The target is an acyl carrier protein from Kitasatospora.

Target sequence: MTDIASEQIPDVISQLVNLIAPTKKDRIGPDTKLVSELGYHSLAMVQMGLTLEDVFEFDGLPQERASALETVQEITDLVRELLDEGEGVLPTVDHLQSIVVPLGGDWPPAS

Starting nanobody, numbered sequentially along the chain: QVQLQESGGGLVQPGGSLRLSCAASGTILGDSNNGWYRQAPGKERELVASITKTDRTQYAESVEGRFTISRDNVKNTLYLQMNSLKPEDTAMYYCRDIRTNSWGQGTQVTVSS

Predicted complex (target, then binder):
Amino acid sequence: MTDIASEQIPDVISQLVNLIAPTKKDRIGPDTKLVSELGYHSLAMVQMGLTLEDVFEFDGLPQERASALETVQEITDLVRELLDEGEGVLPTVDHLQSIVVPLGGDWPPAS
Amino acid sequence: QVQLQESGGGLVQPGGSLRLSCAASGTILGDSNNGWYRQAPGKERELVASITKTDRTQYAESVEGRFTISRDNVKNTLYLQMNSLKPEDTAMYYCRDIRTNSWGQGTQVTVSS
Repeated sequence: MTDIASEQIPDVISQLVNLIAPTKKDRIGPDTKLVSELGYHSLAMVQMGLTLEDVFEFDGLPQERASALETVQEITDLVRELLDEGEGVLPTVDHLQSIVVPLGGDWPPAS
Repeated sequence: QVQLQESGGGLVQPGGSLRLSCAASGTILGDSNNGWYRQAPGKERELVASITKTDRTQYAESVEGRFTISRDNVKNTLYLQMNSLKPEDTAMYYCRDIRTNSWGQGTQVTVSS
């Protein structure tokens, strides 16, 4: 049983963002835009926020900060900031799997 | 009114141990994530250890293996057991209830020969 390493956070975020995205992409990068490129509408943004809270066990995401997110990198930066401040924990591999498999993914992603 | 009160700090020799306590009123610590933080003079406050409401824990690399965070939900108290203390651990230590963003007033830990 292993925990996700902090170095893997960008890969975790990219997979979650794409799995939830109304418009799926083959490749997600740090500059990928949530709305204009991935089709995120208000419901998808709520789902992303709740998914991040579940994965990282955050005790609530600040709504104003969440609503200001535009890119995948900004999500990654927020998650890192919250973890560095003690607001949650890195998931175990099993916990992450329990979230991504129902969304149609796998961890680590199939190549 | 959320109140967090730290205790258990003091002066200790290198290699010694201390146990910090944080008694809470006005909130239930077990319904939230909680943490211990420290600030040395002239430095930024840093996370030392945290515990989630599901009892998952995290530690700063500098204290892993030496410090243990725990919570007693009956007593509504957060603890930090600090072993193998080093002069670098000298700081004011604060507890925090994350859901309410409430902080204690701090307890001083000084590690000196």

All structures and effects on binding described here are computed estimates, and none has been tested by experiment.

Round 1 makes Q58N in CDR2 and I98R in CDR3, a pair computed to be strongly unfavorable. The binder's residue 58 only grazes the target with either side chain. Where Ile98 rests against the target's Glu87, Arg98 adds a salt bridge to it and a hydrogen bond to the Gly86 backbone. However, the binder's Arg96 loses its bonds to Glu85 and Glu87, and Asn33 loses the Glu87 backbone. The new arginine may be displacing established partners. The starting design remains the current lead.

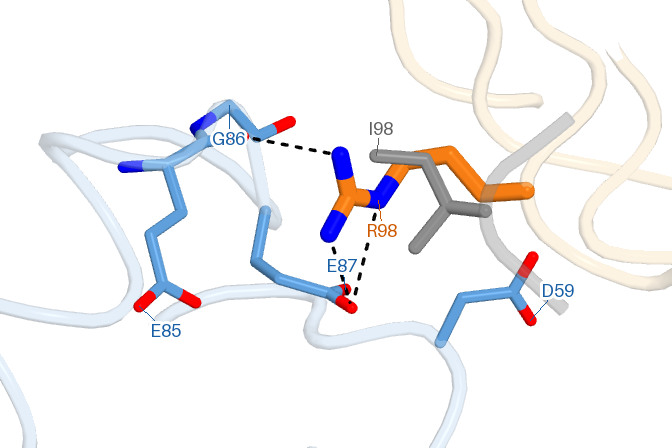
I98R near the target's Gly86 and Glu87, with the old side chain in gray, the new one in orange and target residues in blue. Each close-up shows one of several predicted models, with close polar atoms joined by dashes; the text counts only contacts that most of the models share.

Round 2 combines N33G in CDR1 with I98V, and the modelled interface deteriorates sharply. In the current lead, Asn33 hydrogen-bonds to the backbone of the target's Glu57 and Glu87, while its own backbone bonds to Asp59. Glycine has no side chain to span these two loops, and valine offers Glu87 less surface than isoleucine. The variant has no reliable placement on the target, so these explanations are inferred from the lead.

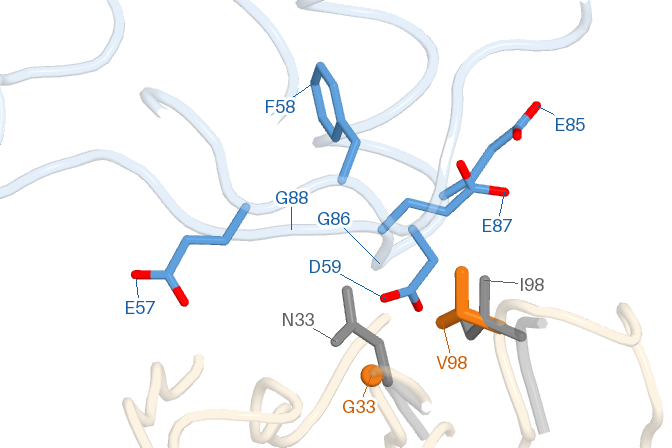
N33G and I98V with the target's Glu57, Asp59 and Glu87.

In round 3, D31L in CDR1 and T52V in CDR2 are together expected to help. The binder's Thr52 hydrogen-bonds to the target's Glu57 and lies against Val89. Valine, similar in shape but nonpolar, gives up that bond and nestles against Gly88 and Val89, which plausibly suits this uncharged patch. Residue 31 only brushes the target's Asp59 either way, though removing its negative charge may ease repulsion. Their contributions cannot be separated, and both enter the current lead.

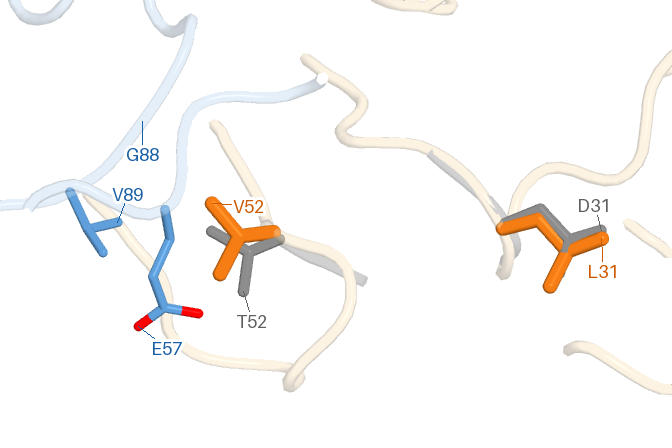
T52V and D31L, shown with the target's Glu57, Gly88 and Val89.

Round 4 pairs N33G with Q58H, giving a variant that is far less likely to bind, by the model. The binder again loses the Asn33 amide that links the target's Glu57 and Glu87 backbones. Gln58, which now lies against the target's Val89, becomes a stiffer ring. No dependable pose emerges to show which matters more.

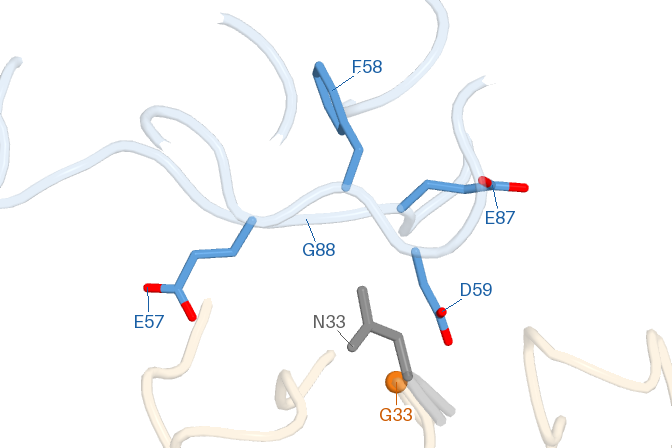
N33G beside the target's Glu57, Asp59 and Glu87.

Round 5 tries S50R and Q58A, both in CDR2, and they are predicted to be very harmful. The binder's small Ser50 sits against the target's Gly86, where arginine may have too little room, and alanine removes most of the side chain that meets Val89. The model cannot place this variant with confidence, so the crowding is conjecture.

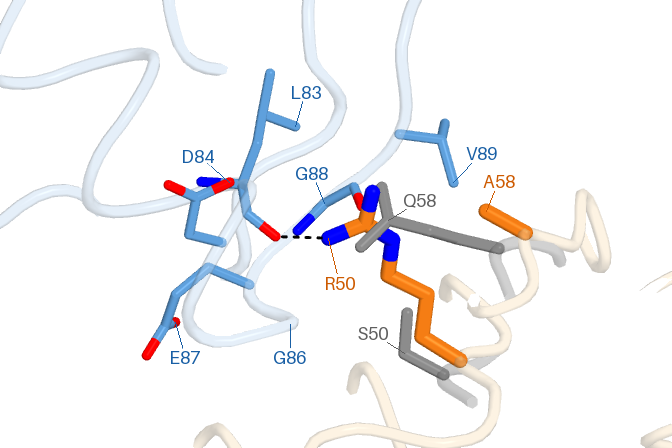
S50R and Q58A along the target's Leu83 to Val89 stretch.

With L31V and I98T in round 6, the modelled interface deteriorates. The binder's residue 31 stays at the fringe of the target's Asp59. Ile98 lies against Glu87, but the smaller, polar Thr98 meets Asp59 instead, and the binder's Arg96 loses its hydrogen bond to the Glu85 backbone. Isoleucine may help hold CDR3 in position against this part of the target.

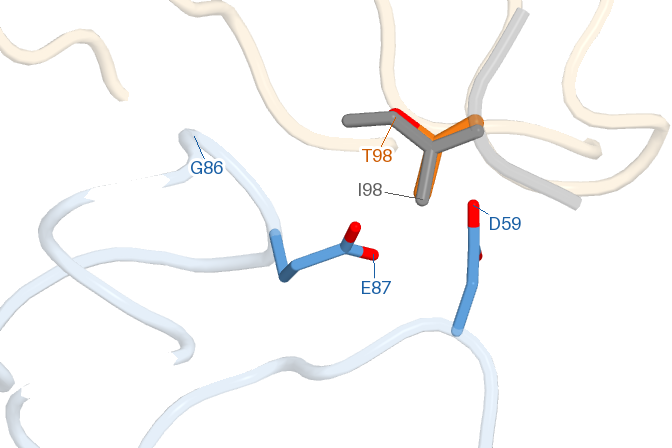
I98T with the target's Asp59, Gly86 and Glu87.

Round 7 introduces S32Q in CDR1 and R99S in CDR3, which are expected to hurt. Both binder positions face the target's Asp59. Ser32 hydrogen-bonds to it, whereas the longer Gln32 hardly reaches it. Ser99 still touches and hydrogen-bonds to Asp59, but lacks the positive charge of Arg99. Either the lost serine bond or the lost charge could account for the result.

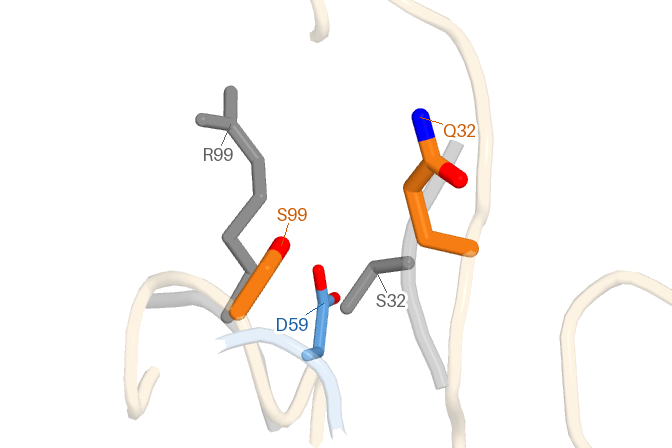
R99S and S32Q around the target's Asp59.

Round 8 applies V52T and T54R in CDR2, a combination computed to be highly unfavorable. The binder's Thr52 regains its hydrogen bond to the target's Glu57 but gives up the packing against Gly88. Thr54 has its own hydrogen bond to Glu57, and Arg54 scarcely contacts that residue despite the opposite charge. The binder's Arg56 settles against Glu57, while Ser50 comes away from Gly86. A short hydroxyl side chain at 54 seems better placed than a long cation, although the reversal at 52 may share the blame.

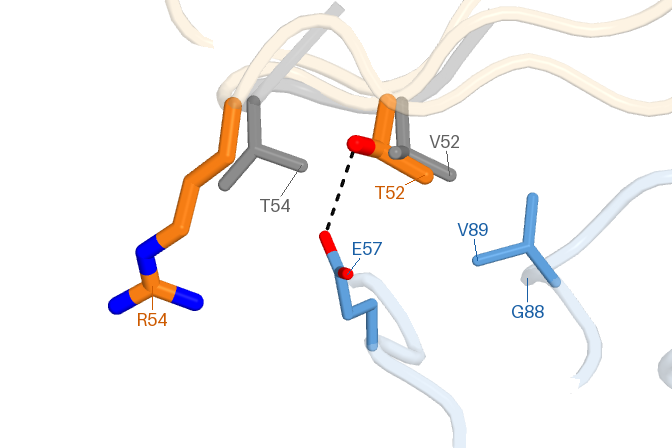
V52T and T54R near the target's Glu57, Gly88 and Val89.

Round 9 brings S50T and K53Q into CDR2, and the modelled interface improves. Ser50 rests on the target's Gly86, while Thr50 lightly touches Gly86, Gly88 and Val89. Gln53 replaces the lysine's salt bridge to Asp59 with a hydrogen bond. Elsewhere in the binder, Gln58 gains packing against the target's Leu90 and a hydrogen bond to its backbone, and Arg99 packs less against Asp59 but is salt-bridged to it. The gain may come from this reseating of CDR2. Both changes join the current lead, with neither tested alone.

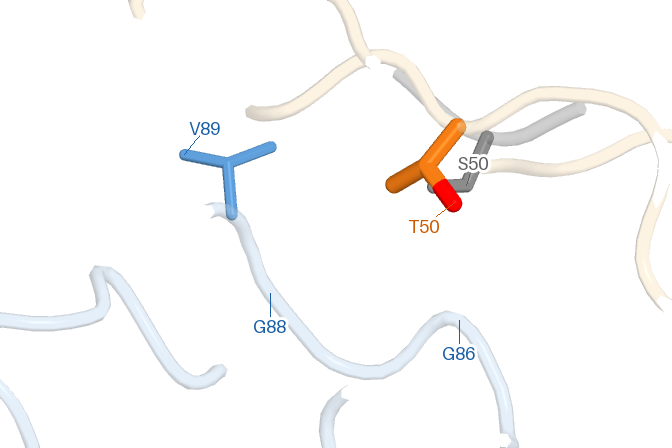
S50T beside the target's Gly86, Gly88 and Val89.

S32Y and I98V, in round 10, are predicted to be harmful. The binder's Val98 keeps the contact that isoleucine makes with the target's Glu87. Tyr32, however, loses serine's hydrogen bond to Asp59, and the binder's Gln53 loses its bond to the same residue. The contacts suggest that the bulky ring disturbs the polar group around Asp59, though a cost from valine is also possible.

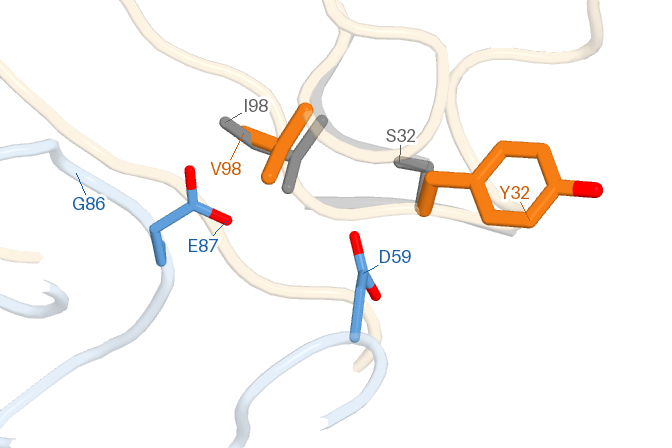
I98V and S32Y with the target's Asp59, Gly86 and Glu87.

Round 11 tests N33I with I98K, and the pair is expected to hurt badly. Isoleucine is near asparagine in size, but its side chain cannot hydrogen-bond to the target's Glu57 and Glu87 backbones. Lysine replaces the nonpolar contact on Glu87 with a flexible charge near the binder's Arg96. No credible pose is found to distinguish these effects.

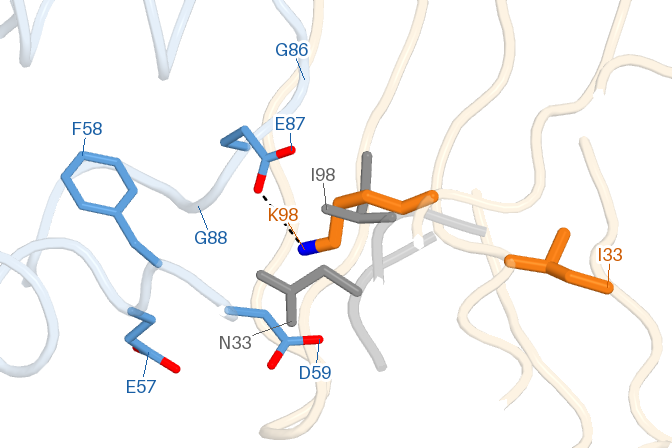
I98K and N33I among the target's Glu57, Asp59 and Glu87.

Round 12 makes T50I in CDR2 and R96A in CDR3, leaving the nanobody much less likely to bind, by the model. Alanine can supply neither Arg96's salt bridge to the target's Glu87 nor its hydrogen bond to the Glu85 backbone. Isoleucine also adds bulk where Thr50 skims Gly86, Gly88 and Val89. Losing the arginine is a plausible cause, but the variant's placement is too uncertain to tell.

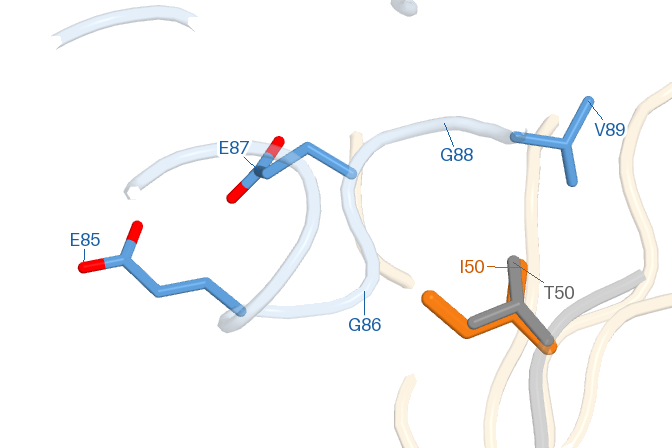
T50I, laid onto the current lead's pose, near the target's Gly86, Gly88 and Val89.

In round 13, Q58N with I98K is computed to be very unfavorable. The binder's Gln58 now lies along the target's Val89 and Leu90 and bonds to the Leu90 backbone. Asparagine keeps the amide but is one carbon shorter and may not reach. Lysine again replaces the isoleucine against Glu87. The model settles on no convincing complex, and as in round 1, a shorter 58 and a cationic 98 cannot be judged separately.

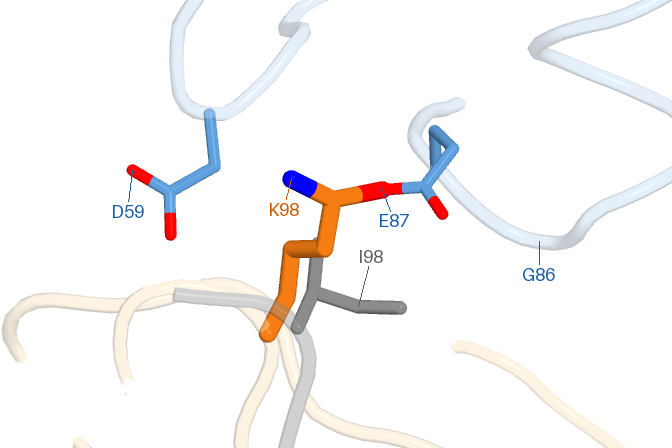
I98K near the target's Asp59, Gly86 and Glu87.

Round 14 combines S32A and Q58R, and the modelled interface deteriorates markedly. Ala32 lacks the hydroxyl that bonds to the target's Asp59. Arg58 trades glutamine's contacts with Leu90 for hydrogen bonds to the Leu83 and Gly88 backbones, packing against Leu83 and Val89. The binder's Thr50 also gains a bond to the Gly86 backbone. These new bonds apparently do not make up for what is lost at Asp59 and Leu90, though the contacts alone do not explain so large a drop.

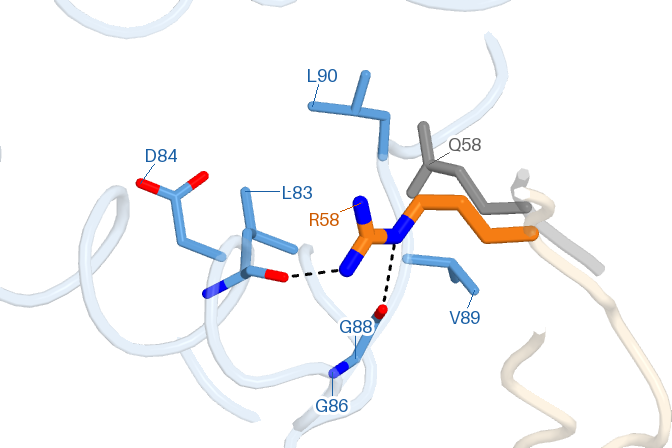
Q58R with the target's Leu83, Gly88, Val89 and Leu90.

Round 15 joins N33G to R99L, and the two are predicted to be severely harmful. The binder loses both the Asn33 side chain and Arg99's salt bridge to the target's Asp59, leaving a nonpolar leucine where a charge partner was. The variant has no trustworthy pose, like the earlier Gly33 designs, so leucine's own effect is unknown.

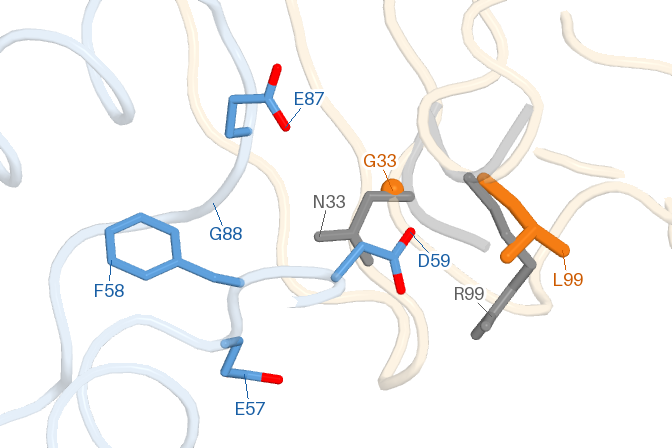
N33G and R99L, laid onto the current lead's pose, with the target's Glu57, Asp59 and Glu87.

N33H and R99E follow in round 16 and are expected to hurt greatly. Histidine can donate a hydrogen bond, but its ring is unlikely to copy the way Asn33 reaches both the Glu57 and Glu87 backbones of the target. Glutamate at the binder's position 99 would turn attraction to Asp59 into repulsion. Both explanations rest on chemistry, since the model finds no firm arrangement.

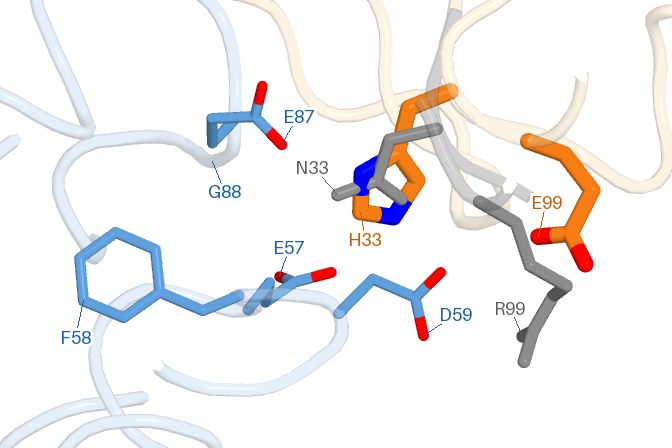
N33H and R99E near the target's Glu57, Asp59 and Glu87.

Round 17 uses N33Q and I98R, which make binding far less likely, by the model. Glutamine retains the amide of the binder's Asn33, but its extra length may overshoot the target's backbone groups. Arginine returns to the spot beside Glu87 where it accompanied lost Arg96 bonds in round 1. The pose is unresolved, so this round cannot show whether glutamine alone would be tolerated.

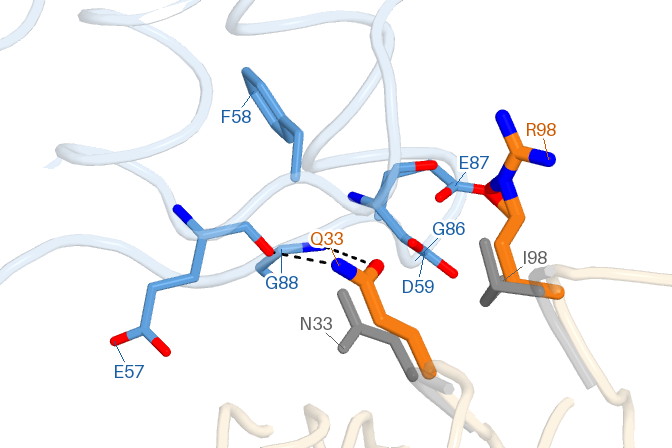
N33Q and I98R with the target's Glu57, Asp59, Gly86 and Glu87.

For round 18 the changes are Q58D and I98L, computed to be strongly unfavorable. Aspartate shortens the binder's reach toward the target's Val89 and Leu90 and brings negative charge to an acidic surface. Leucine keeps the nonpolar character of Ile98 against Glu87, with different branching. Aspartate looks the more disruptive, but there is no well-defined complex to confirm it.

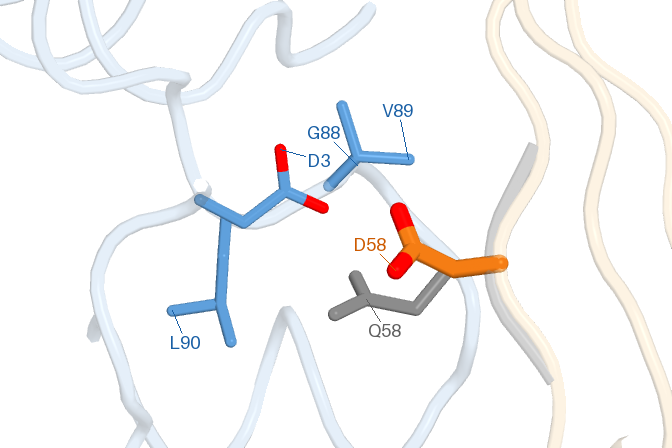
Q58D, laid onto the current lead's pose, near the target's Asp3, Val89 and Leu90.

Round 19 makes G30S in CDR1 and T100S in CDR3, and they are predicted to be harmless, with no clear gain. Neither binder position holds a steady contact with the target before or after, which probably explains the neutral result. The current lead is kept.

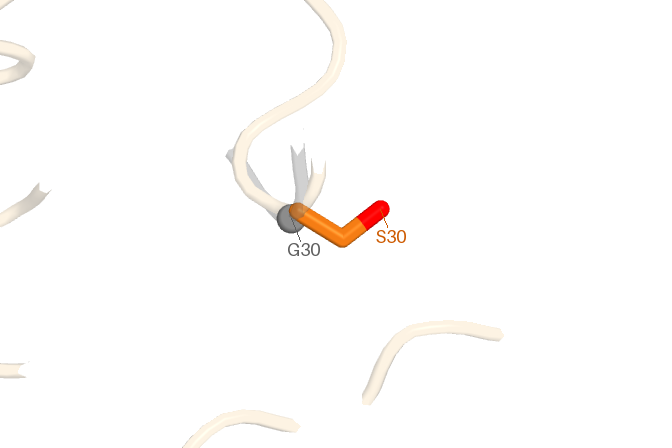
G30S, with no target residue close enough to be drawn.

The best design overall is the one from round 9, carrying D31L, S50T, T52V and K53Q. It is more likely to bind than the starting nanobody, by the model, and its predicted interface is of moderate confidence.

Final sequence: QVQLQESGGGLVQPGGSLRLSCAASGTILGLSNNGWYRQAPGKERELVATIVQTDRTQYAESVEGRFTISRDNVKNTLYLQMNSLKPEDTAMYYCRDIRTNSWGQGTQVTVSS

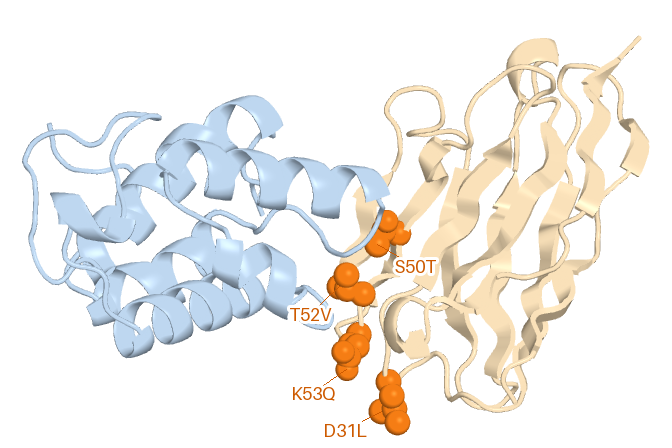
The whole final complex, with the target in pale blue, the binder in pale orange and the side chains that differ from the start as orange spheres.

The predictions favor a binder that spans two mostly loop regions of the target, Glu57 to Asp59 and Glu85 to Leu90. Because changes come in pairs, the preferences at single positions are inferences. Asn33 appears central, with a short amide linking the backbones of both regions, and every variant that replaces it loses a reliable pose. The target's Asp59 is best served by a small hydroxyl at binder position 32, a hydrogen-bond donor such as glutamine at 53 and arginine at 99. Its Glu57 pairs with the binder's Thr54 and Arg56, and that arginine also reaches Asp3 and the Leu90 backbone.

Along the second region, the model favors Arg96 for the target's Glu87 and the Glu85 backbone, with nonpolar Ile98 alongside. It prefers a small residue such as threonine at binder position 50, valine at 52 against Gly88 and Val89, and glutamine at 58 to reach Leu90. Framework residues Tyr37 and Leu47 meet the target's Glu85 and Gly86 but are never varied, while binder positions 30 and 100 tolerate serine.

The predictions argue against bulk at binder positions 32 and 50, acidic residues at 58 and 99, and removal of Arg96. They also discourage adding positive charge simply because the target is acidic, since every variant with a new arginine or lysine at 50, 54, 58 or 98 fares much worse. What the model favors is keeping the well-placed polar contacts, with compact side chains against the target's Gly88 and Val89.